# Reading a Three-Helix Binder on a DUF4174 Domain Protein

The target is a DUF4174 domain-containing protein from Pirellulaceae, and the binder is a small protein of three helices.

Target sequence: MDRSARCILYETHPYWAPRLRAVAPMSAGFIEARIASEVDKLLAEESDRLLLIALRQAMSASQCAARLRQAAQAHVRWPNCQVLLLLDEEMEAWHHASFEMGSGLVFIGSQAVPRLAKTIDRLLKAFPSSEETTEVQDPLDWLPW

Starting binder sequence: MSNLEKLDELMKNYMDFLIRKYKEVKTASDEEYEKIMDEIDEHRKKTKESFSKVLKELNKEELKEFRKRAKGFAKQALELMEKIERR

Backbone model:
Amino acid sequence: MDRSARCILYETHPYWAPRLRAVAPMSAGFIEARIASEVDKLLAEESDRLLLIALRQAMSASQCAARLRQAAQAHVRWPNCQVLLLLDEEMEAWHHASFEMGSGLVFIGSQAVPRLAKTIDRLLKAFPSSEETTEVQDPLDWLPW
Amino acid sequence: MSNLEKLDELMKNYMDFLIRKYKEVKTASDEEYEKIMDEIDEHRKKTKESFSKVLKELNKEELKEFRKRAKGFAKQALELMEKIERR
């Protein structure tokens, strides 16, 4: 399997991933990361990526702040990385901080998934073309994971 | 048992599992919540492996039928997961 996908989705537990897969096949795909070190490893291998960082209502304020610091540091360490922040509906209070720490792209609540998917597709077109496995739809993609 | 019946059973078992976790999460501490979410992640991986094995055996007619059933299952599962996640 080719692992050259340019989009990294960082969330502790799958929430955005299955919802994005349900909207439409994403031709570029994405890599799911669960911990910060996995994100760092991927960005060190290739920094021309979209990094999607989830903030969840269940997370503590200190955990959310740590992820926002990670987003801000990613811009410094990897200037070509574009950071998108994905917030639960209940986290509007984090919206201004998220806007400042990311690439100015904030998505709130699961109803934003269609717009997020379109934005991901648009942003990926700006990257150099790479060989990506597309076309054959895997029936597993029809399932909620 | 037919391939489609095996897939229906996998779907039912997964939904039953999520219903049990929904009941558990309602009274969970933050630490217990994270443990429950880890258990769901692990069970999901095992269920995905089981689906993969059966899906390899489907013919074209069975695949068309599975797509219809999978759409309904995915909607129900994601709605229940939303409730679990938002406890």

Every structure and every change in binding described here is computed, not measured. Whether any of these designs really binds is unknown.

## The site

The starting binder lays helices 2 and 3 against the end of the target chain, a stretch rich in proline, leucine and tryptophan. Binder Leu55 packs on target Pro139 and Leu140, Leu63 and Phe66 on Trp142, and Phe73 on Leu143 and Pro144. Thr47, Lys48 and Phe51 meet Trp145, joined by Tyr14 from helix 1. Around this greasy centre lie polar contacts: binder Glu34 and Asp41 reach target His13, while Glu82, Glu85 and Arg86 near the end of helix 3 face Tyr15, Arg19 and Glu90.

Each mutant below is compared with the running best, which at first is this starting design.

## The polar rim: His13, Tyr15 and Glu90

Give me a call on E34D, in helix 2: keep, cut, or indifferent? Cut; binding is predicted to worsen, and the starting design stays. Glu34 hydrogen-bonds to target His13. Aspartate has the same charge but a shorter side chain, so it may not reach as well. The mutant's own pose is too uncertain to check this.

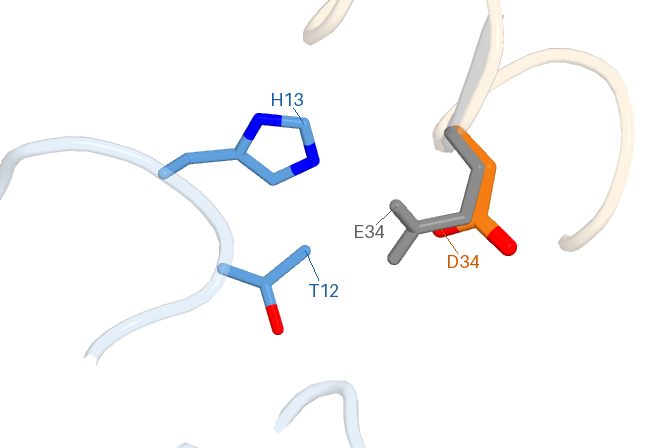
E34D in close-up, laid onto the earlier design's pose, with the old side chain gray, the new one orange, and target residues Thr12 and His13 blue. Each close-up shows one of several predicted models, with close polar atoms joined by dashes; the text counts only contacts that most of the models share.

Is complex formation with the target favoured or disfavoured by E82D, in helix 3? Disfavoured, according to the prediction, so Glu82 stays. It packs on and hydrogen-bonds to target Tyr15 and forms a salt bridge with Arg19. Again the charge survives while the side chain shortens, and lost reach is a plausible reason. No reliable contacts are available for Asp82.

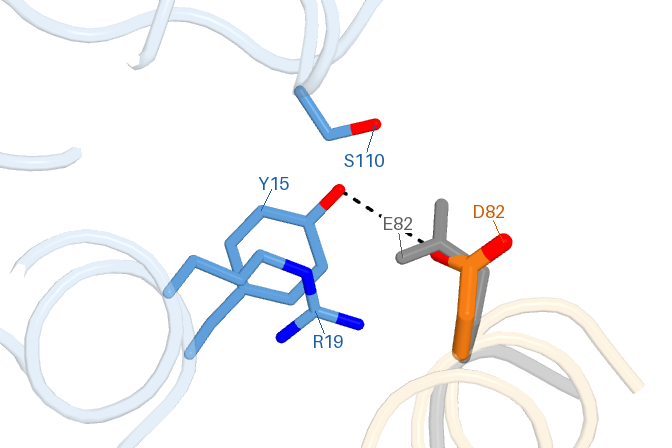
E82D in close-up, with target residues Tyr15, Arg19 and Ser110.

With R86T, near the end of helix 3, does the binder become less sticky toward the target? Yes, less sticky by prediction, and the running best is unchanged. Arg86 forms a salt bridge with target Glu90. Threonine is uncharged and cannot replace that, which probably matters here, although the mutant's placement is itself uncertain.

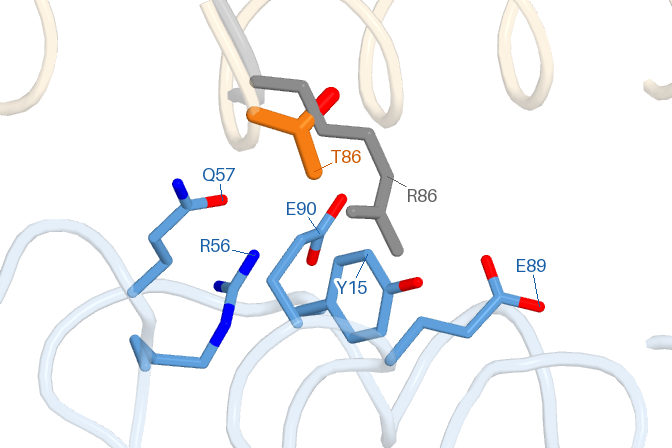
R86T in close-up, laid onto the earlier design's pose, with target residues Tyr15, Arg56, Gln57, Glu89 and Glu90.

Tighter or looser binding after M37A, in helix 2? Looser, says the prediction, and Met37 is retained. Its long side chain packs on target His13. Alanine offers much less surface, so lost packing is one possible reason, but the mutant has no dependable pose to confirm it.

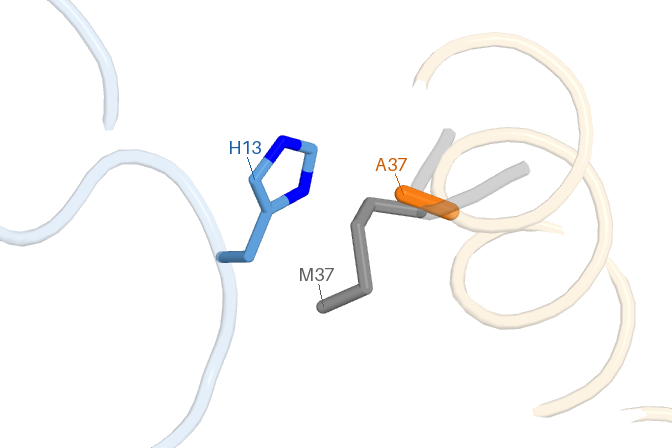
M37A in close-up, with target residue His13.

## Helix 1 and the middle of the helix pair

I am working through a panel of designs and would appreciate your view: does V25A, in helix 1, make the binder stick better? Yes, it is predicted to improve binding, and it becomes the running best. Yet neither Val25 nor Ala25 steadily touches the target. Elsewhere, Phe51 gains packing on target Leu140, while Asp41 loses its hydrogen bond to His13 and Ser52 its packing on Leu140. Those mixed changes do not explain the gain.

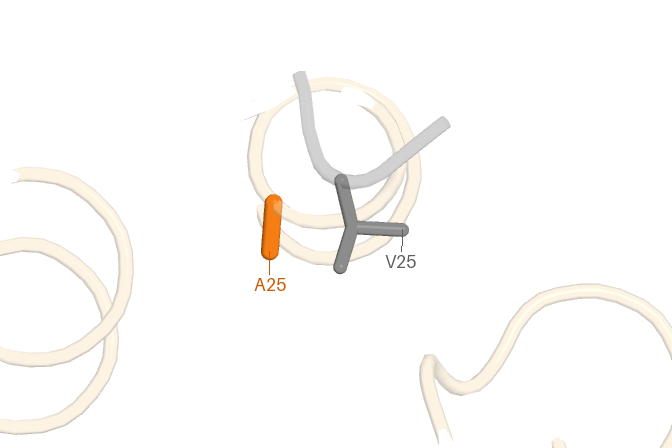
V25A in close-up, with no target residue close enough to be drawn.

What about T47S + E85D, one substitution in helix 2 and one in helix 3: keep, cut, or indifferent? Cut; binding is predicted to become far worse, so both are dropped. Thr47 packs on target Trp145, and Glu85 forms a salt bridge with Arg19. Both replacements are smaller, which may weaken both contacts, but the pose is unreliable and the two effects cannot be separated.

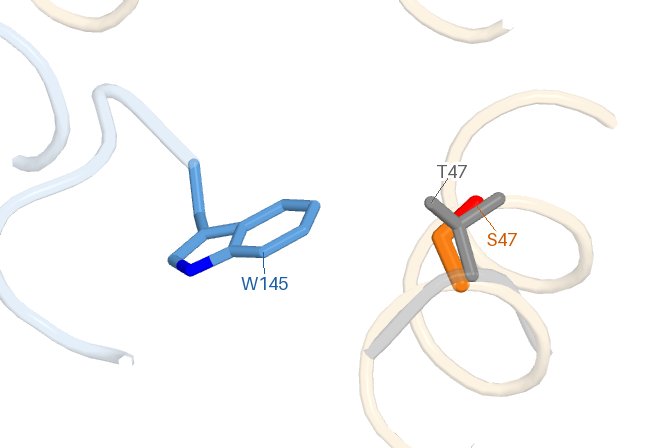
T47S in close-up, laid onto the earlier design's pose, with target residue Trp145.

Is complex formation favoured or disfavoured by M37G + A74T, in helices 2 and 3? Favoured, by prediction, and the pair is carried forward. Gly37 gives up the packing on target His13, so that contact is not indispensable in this combination. Thr74 still packs on Pro144 and adds a hydrogen bond to the backbone of Trp142, which alanine's side chain cannot make. That bond may help, but the binder also shifts on the target, and neither substitution can be credited alone.

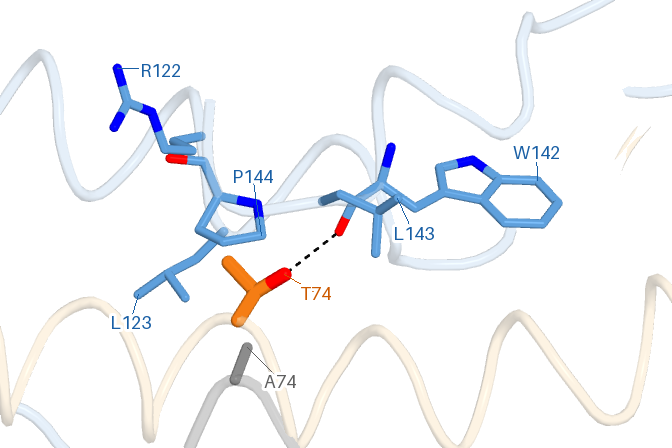
A74T in close-up, the old binder laid onto the new pose, with target residues Arg122, Leu123, Trp142, Leu143 and Pro144.

## Between Trp145 and Arg115

With Y14W + E82K, in helices 1 and 3, does the binder become less sticky? Yes, far less sticky by prediction, and the running best stands. Trp14 keeps the packing on target Trp145 and adds a hydrogen bond to the backbone of Pro144. In the shifted pose of the running best, however, Glu82 pairs with target Arg115, and Lys82 has no steady contact. Losing that salt bridge may contribute, but the whole pose differs and the pair is not separated.

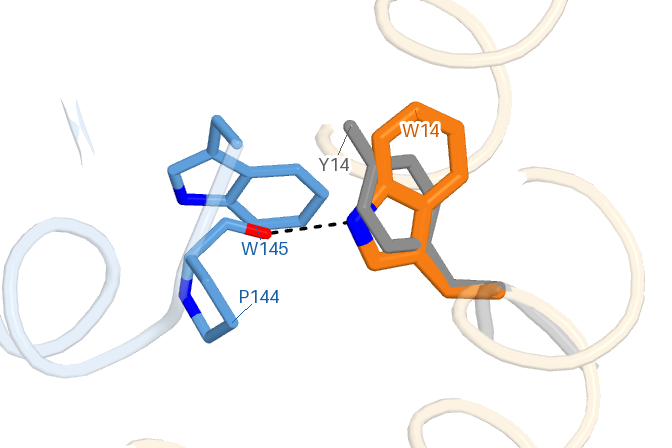
Y14W in close-up, the old binder laid onto the new pose, with target residues Pro144 and Trp145.

Tighter or looser after L55I + E79R, in helices 2 and 3? Much looser, the prediction says, so neither is adopted. Ile55 still packs on target Pro139 and Leu140. Glu79 had packed on Gly104 and Leu105 and hydrogen-bonded to the backbone of Gly104; Arg79 makes no steady contact. The lost contacts at position 79 are the more visible clue, though not proof of which substitution is responsible.

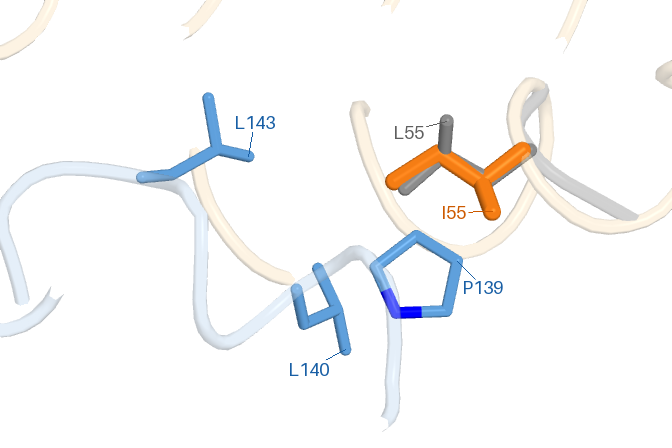
L55I in close-up, the old binder laid onto the new pose, with target residues Pro139, Leu140 and Leu143.

Does R44E, a charge reversal in helix 2, make the binder stick better to the target? Yes, binding is predicted to improve, and Glu44 joins the running best. Both side chains pack on target Trp145, so the direct contact does not tell them apart. Nearby, binder Tyr14 gains a hydrogen bond to Trp145 and Phe73 gains packing on it, while Glu79 loses its bond to the Gly104 backbone. The added contacts around Trp145 may outweigh that loss.

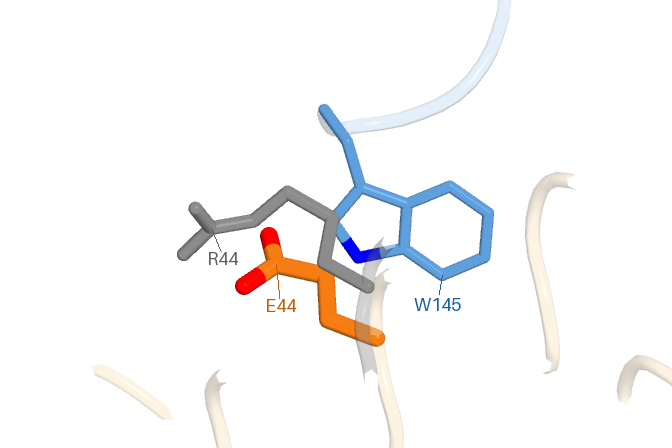
R44E in close-up, with target residue Trp145.

D41Y, also in helix 2: keep, cut, or indifferent? Cut; predicted binding is far worse, and Asp41 remains. Neither residue steadily touches the target in these poses, and no other contact change stands out. The interface therefore does not explain the result.

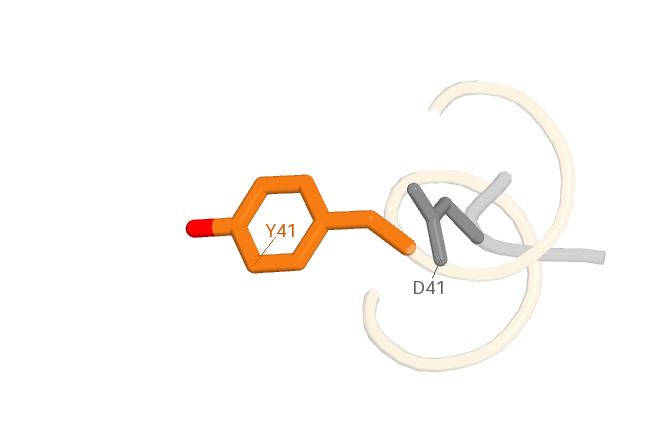
D41Y in close-up, with no target residue close enough to be drawn.

Is complex formation favoured or disfavoured by E82K on its own? Strongly disfavoured, by prediction, so the running best keeps Glu82. The salt bridge with target Arg115 disappears; Lys82 instead hydrogen-bonds to target Gln82 and packs on Leu123. The pose shifts too, and binder Lys71 loses its links to Asp48, Asn80 and Gln82. Placing a positive charge where a negative one had paired with arginine is a likely part of the problem.

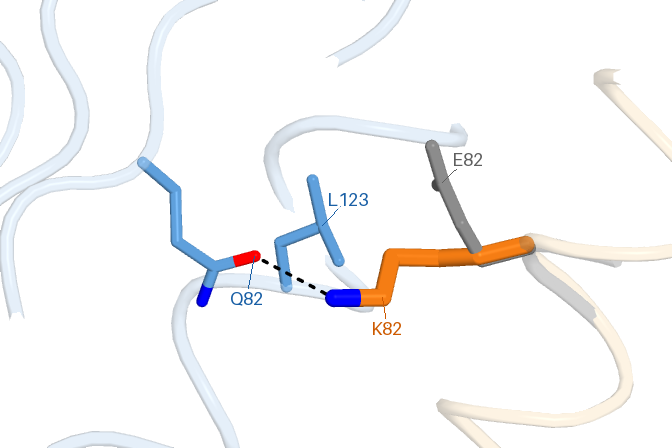
E82K in close-up, the old binder laid onto the new pose, with target residues Gln82 and Leu123.

## The Trp142 face and the length of helix 3

With F66W, in helix 3, does the binder become less sticky? Yes, predicted binding weakens, and Phe66 stays. Trp66 still packs on target Trp142 and Leu143 but loses Pro139. Binder Ala70 also loses Trp142, and Phe73 loses Trp145. Both side chains are aromatic, so the larger tryptophan may simply fit less well.

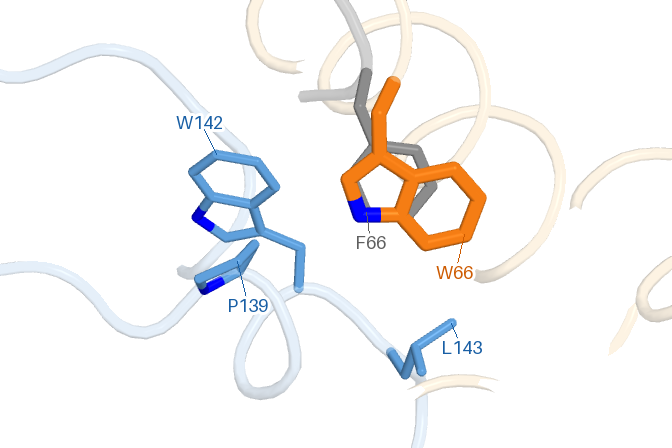
F66W in close-up, with target residues Pro139, Trp142 and Leu143.

Tighter or looser after Y14R + R67Y, in helices 1 and 3? Much looser, by prediction, and both are left out. Arg14 still packs on target Trp145 but loses tyrosine's hydrogen bond and sits near Arg34, a like charge. Tyr67 packs on Pro139 and Trp142 but gives up Arg67's salt bridge with Glu132 and hydrogen bond to Gln137. These polar losses may matter, but the pose changes and the shares cannot be divided.

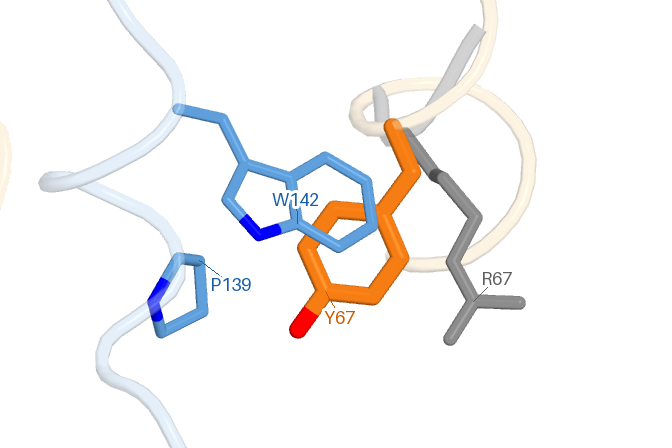
R67Y in close-up, the old binder laid onto the new pose, with target residues Pro139 and Trp142.

Does R86F, near the end of helix 3, make the binder stick better to the target? No, binding is predicted to stay roughly where it was, and Arg86 is kept. In this pose Arg86 packs on and hydrogen-bonds to target His95, while lying close to Arg115. Phe86 keeps the packing. It loses the hydrogen bond but also removes a like charge, and those effects may roughly cancel.

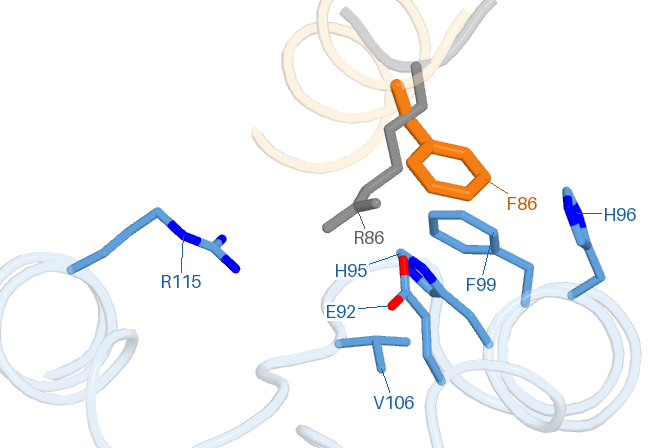
R86F in close-up, with target residues Glu92, His95, His96, Phe99, Val106 and Arg115.

K75P + K83E, both in helix 3: keep, cut, or indifferent? Indifferent; predicted binding is about flat, and the running best is unchanged. Lys75 packs on target Gln82 and Leu105 and hydrogen-bonds to the Val83 backbone, whereas Pro75 packs on Leu123. Lys83 packs on Phe99, whereas Glu83 hydrogen-bonds to His95. Gains and losses may offset each other, but the pair does not show what either substitution does alone.

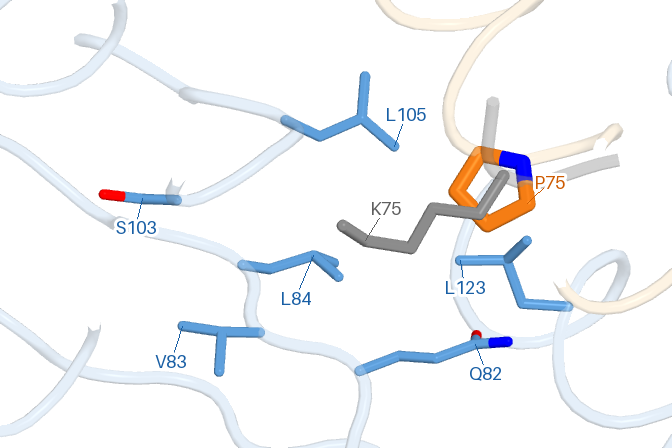
K75P in close-up, with target residues Gln82, Val83, Leu84, Ser103, Leu105 and Leu123.

Is complex formation favoured or disfavoured by L78R, in helix 3? Strongly disfavoured, by prediction, and Leu78 remains. Leucine packs on target Leu105, Leu123 and Pro144. Arg78 holds on to Pro144 and hydrogen-bonds to its backbone, but loses both leucines as the pose shifts. A charged side chain is probably a poor substitute in such greasy surroundings.

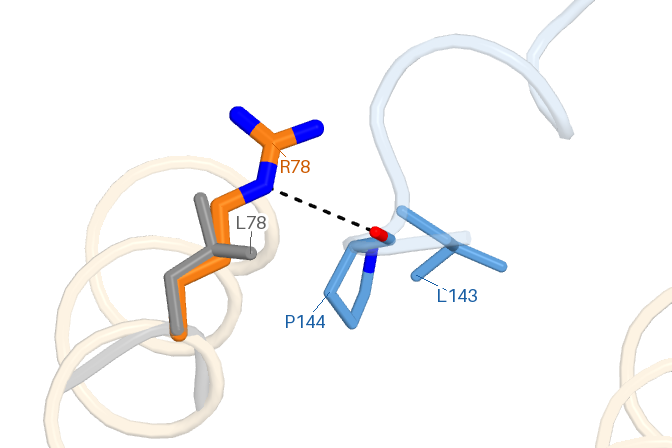
L78R in close-up, the old binder laid onto the new pose, with target residues Leu143 and Pro144.

With E34D + I40V + K64E, two substitutions in helix 2 and one in helix 3, does the binder become less sticky? No, it is predicted to become stickier, and all three join the running best. None of these positions steadily touches the target before or after; in this pose Glu34 no longer has the His13 bond it began with. Arg67 gains packing on Pro128 and Glu79 regains its bond to the Gly104 backbone, while Arg67 loses Glu132 and Phe73 loses Trp145. The contacts give no clear reason, and the three are not separated.

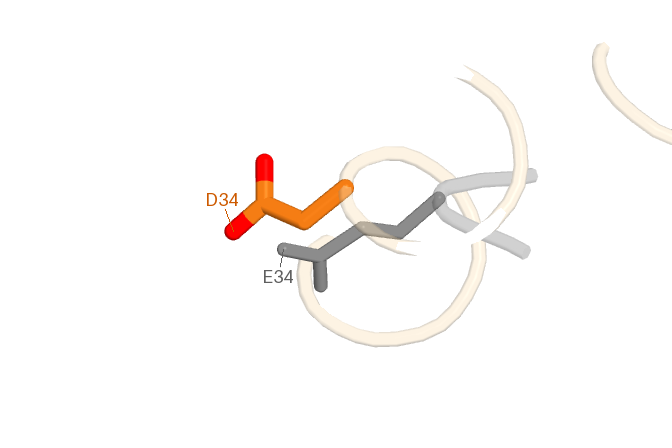
E34D in close-up, with no target residue close enough to be drawn.

## The design that results

The overall best is this last running best, carrying V25A, E34D, M37G, I40V, R44E, K64E and A74T. It is predicted to bind far better than the starting design.

Final binder sequence: MSNLEKLDELMKNYMDFLIRKYKEAKTASDEEYDKIGDEVDEHEKKTKESFSKVLKELNKEELEEFRKRAKGFTKQALELMEKIERR

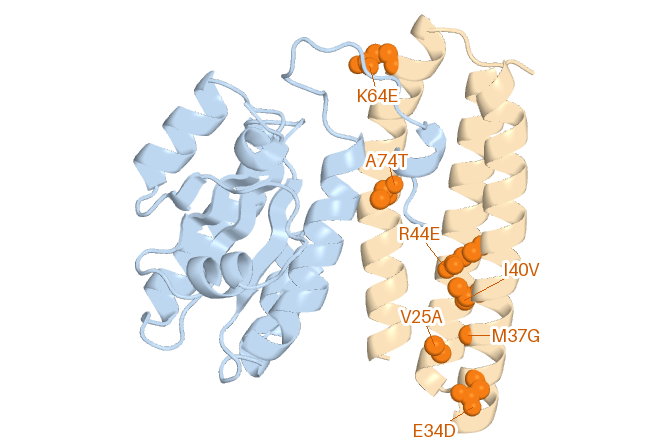
The whole final complex, with the target pale blue, the binder pale orange, and side chains that differ from the start shown as orange spheres.

## What this target wants from a binder

The predictions favor a greasy centre against the target's chain end. Leu55, Leu63, Phe66, Phe73 and Leu78 cover Pro139, Trp142, Leu143 and Pro144 between them, with Leu78 also reaching Leu105 and Leu123. Leucine is clearly preferred over arginine at 78, and phenylalanine over tryptophan at 66. Around Trp145, Tyr14, Thr47, Lys48 and Phe51 do the packing. Glutamate is preferred over arginine at 44, while the case for keeping Tyr14 and Thr47 rests only on paired substitutions.

The rim wants well-placed polar groups. Glutamate at 82 has the firmest support: aspartate is predicted to be worse, and lysine far worse both alone and in a pair. Lys71 links to Asp48, Asn80 and Gln82, and Glu79 to Gly104, so both look worth keeping, though neither has been tested alone. Threonine at 74 suits the Trp142 backbone, but its benefit arrived together with M37G. Position 86 depends on context: threonine is unfavorable in the starting pose, while phenylalanine is tolerated in the later one.

The predictions advise against a positive charge at 82 or 78, and against assuming that a residue without contacts is free to change. D41Y is predicted to do great harm and V25A to help, though neither position steadily touches the target when it is changed.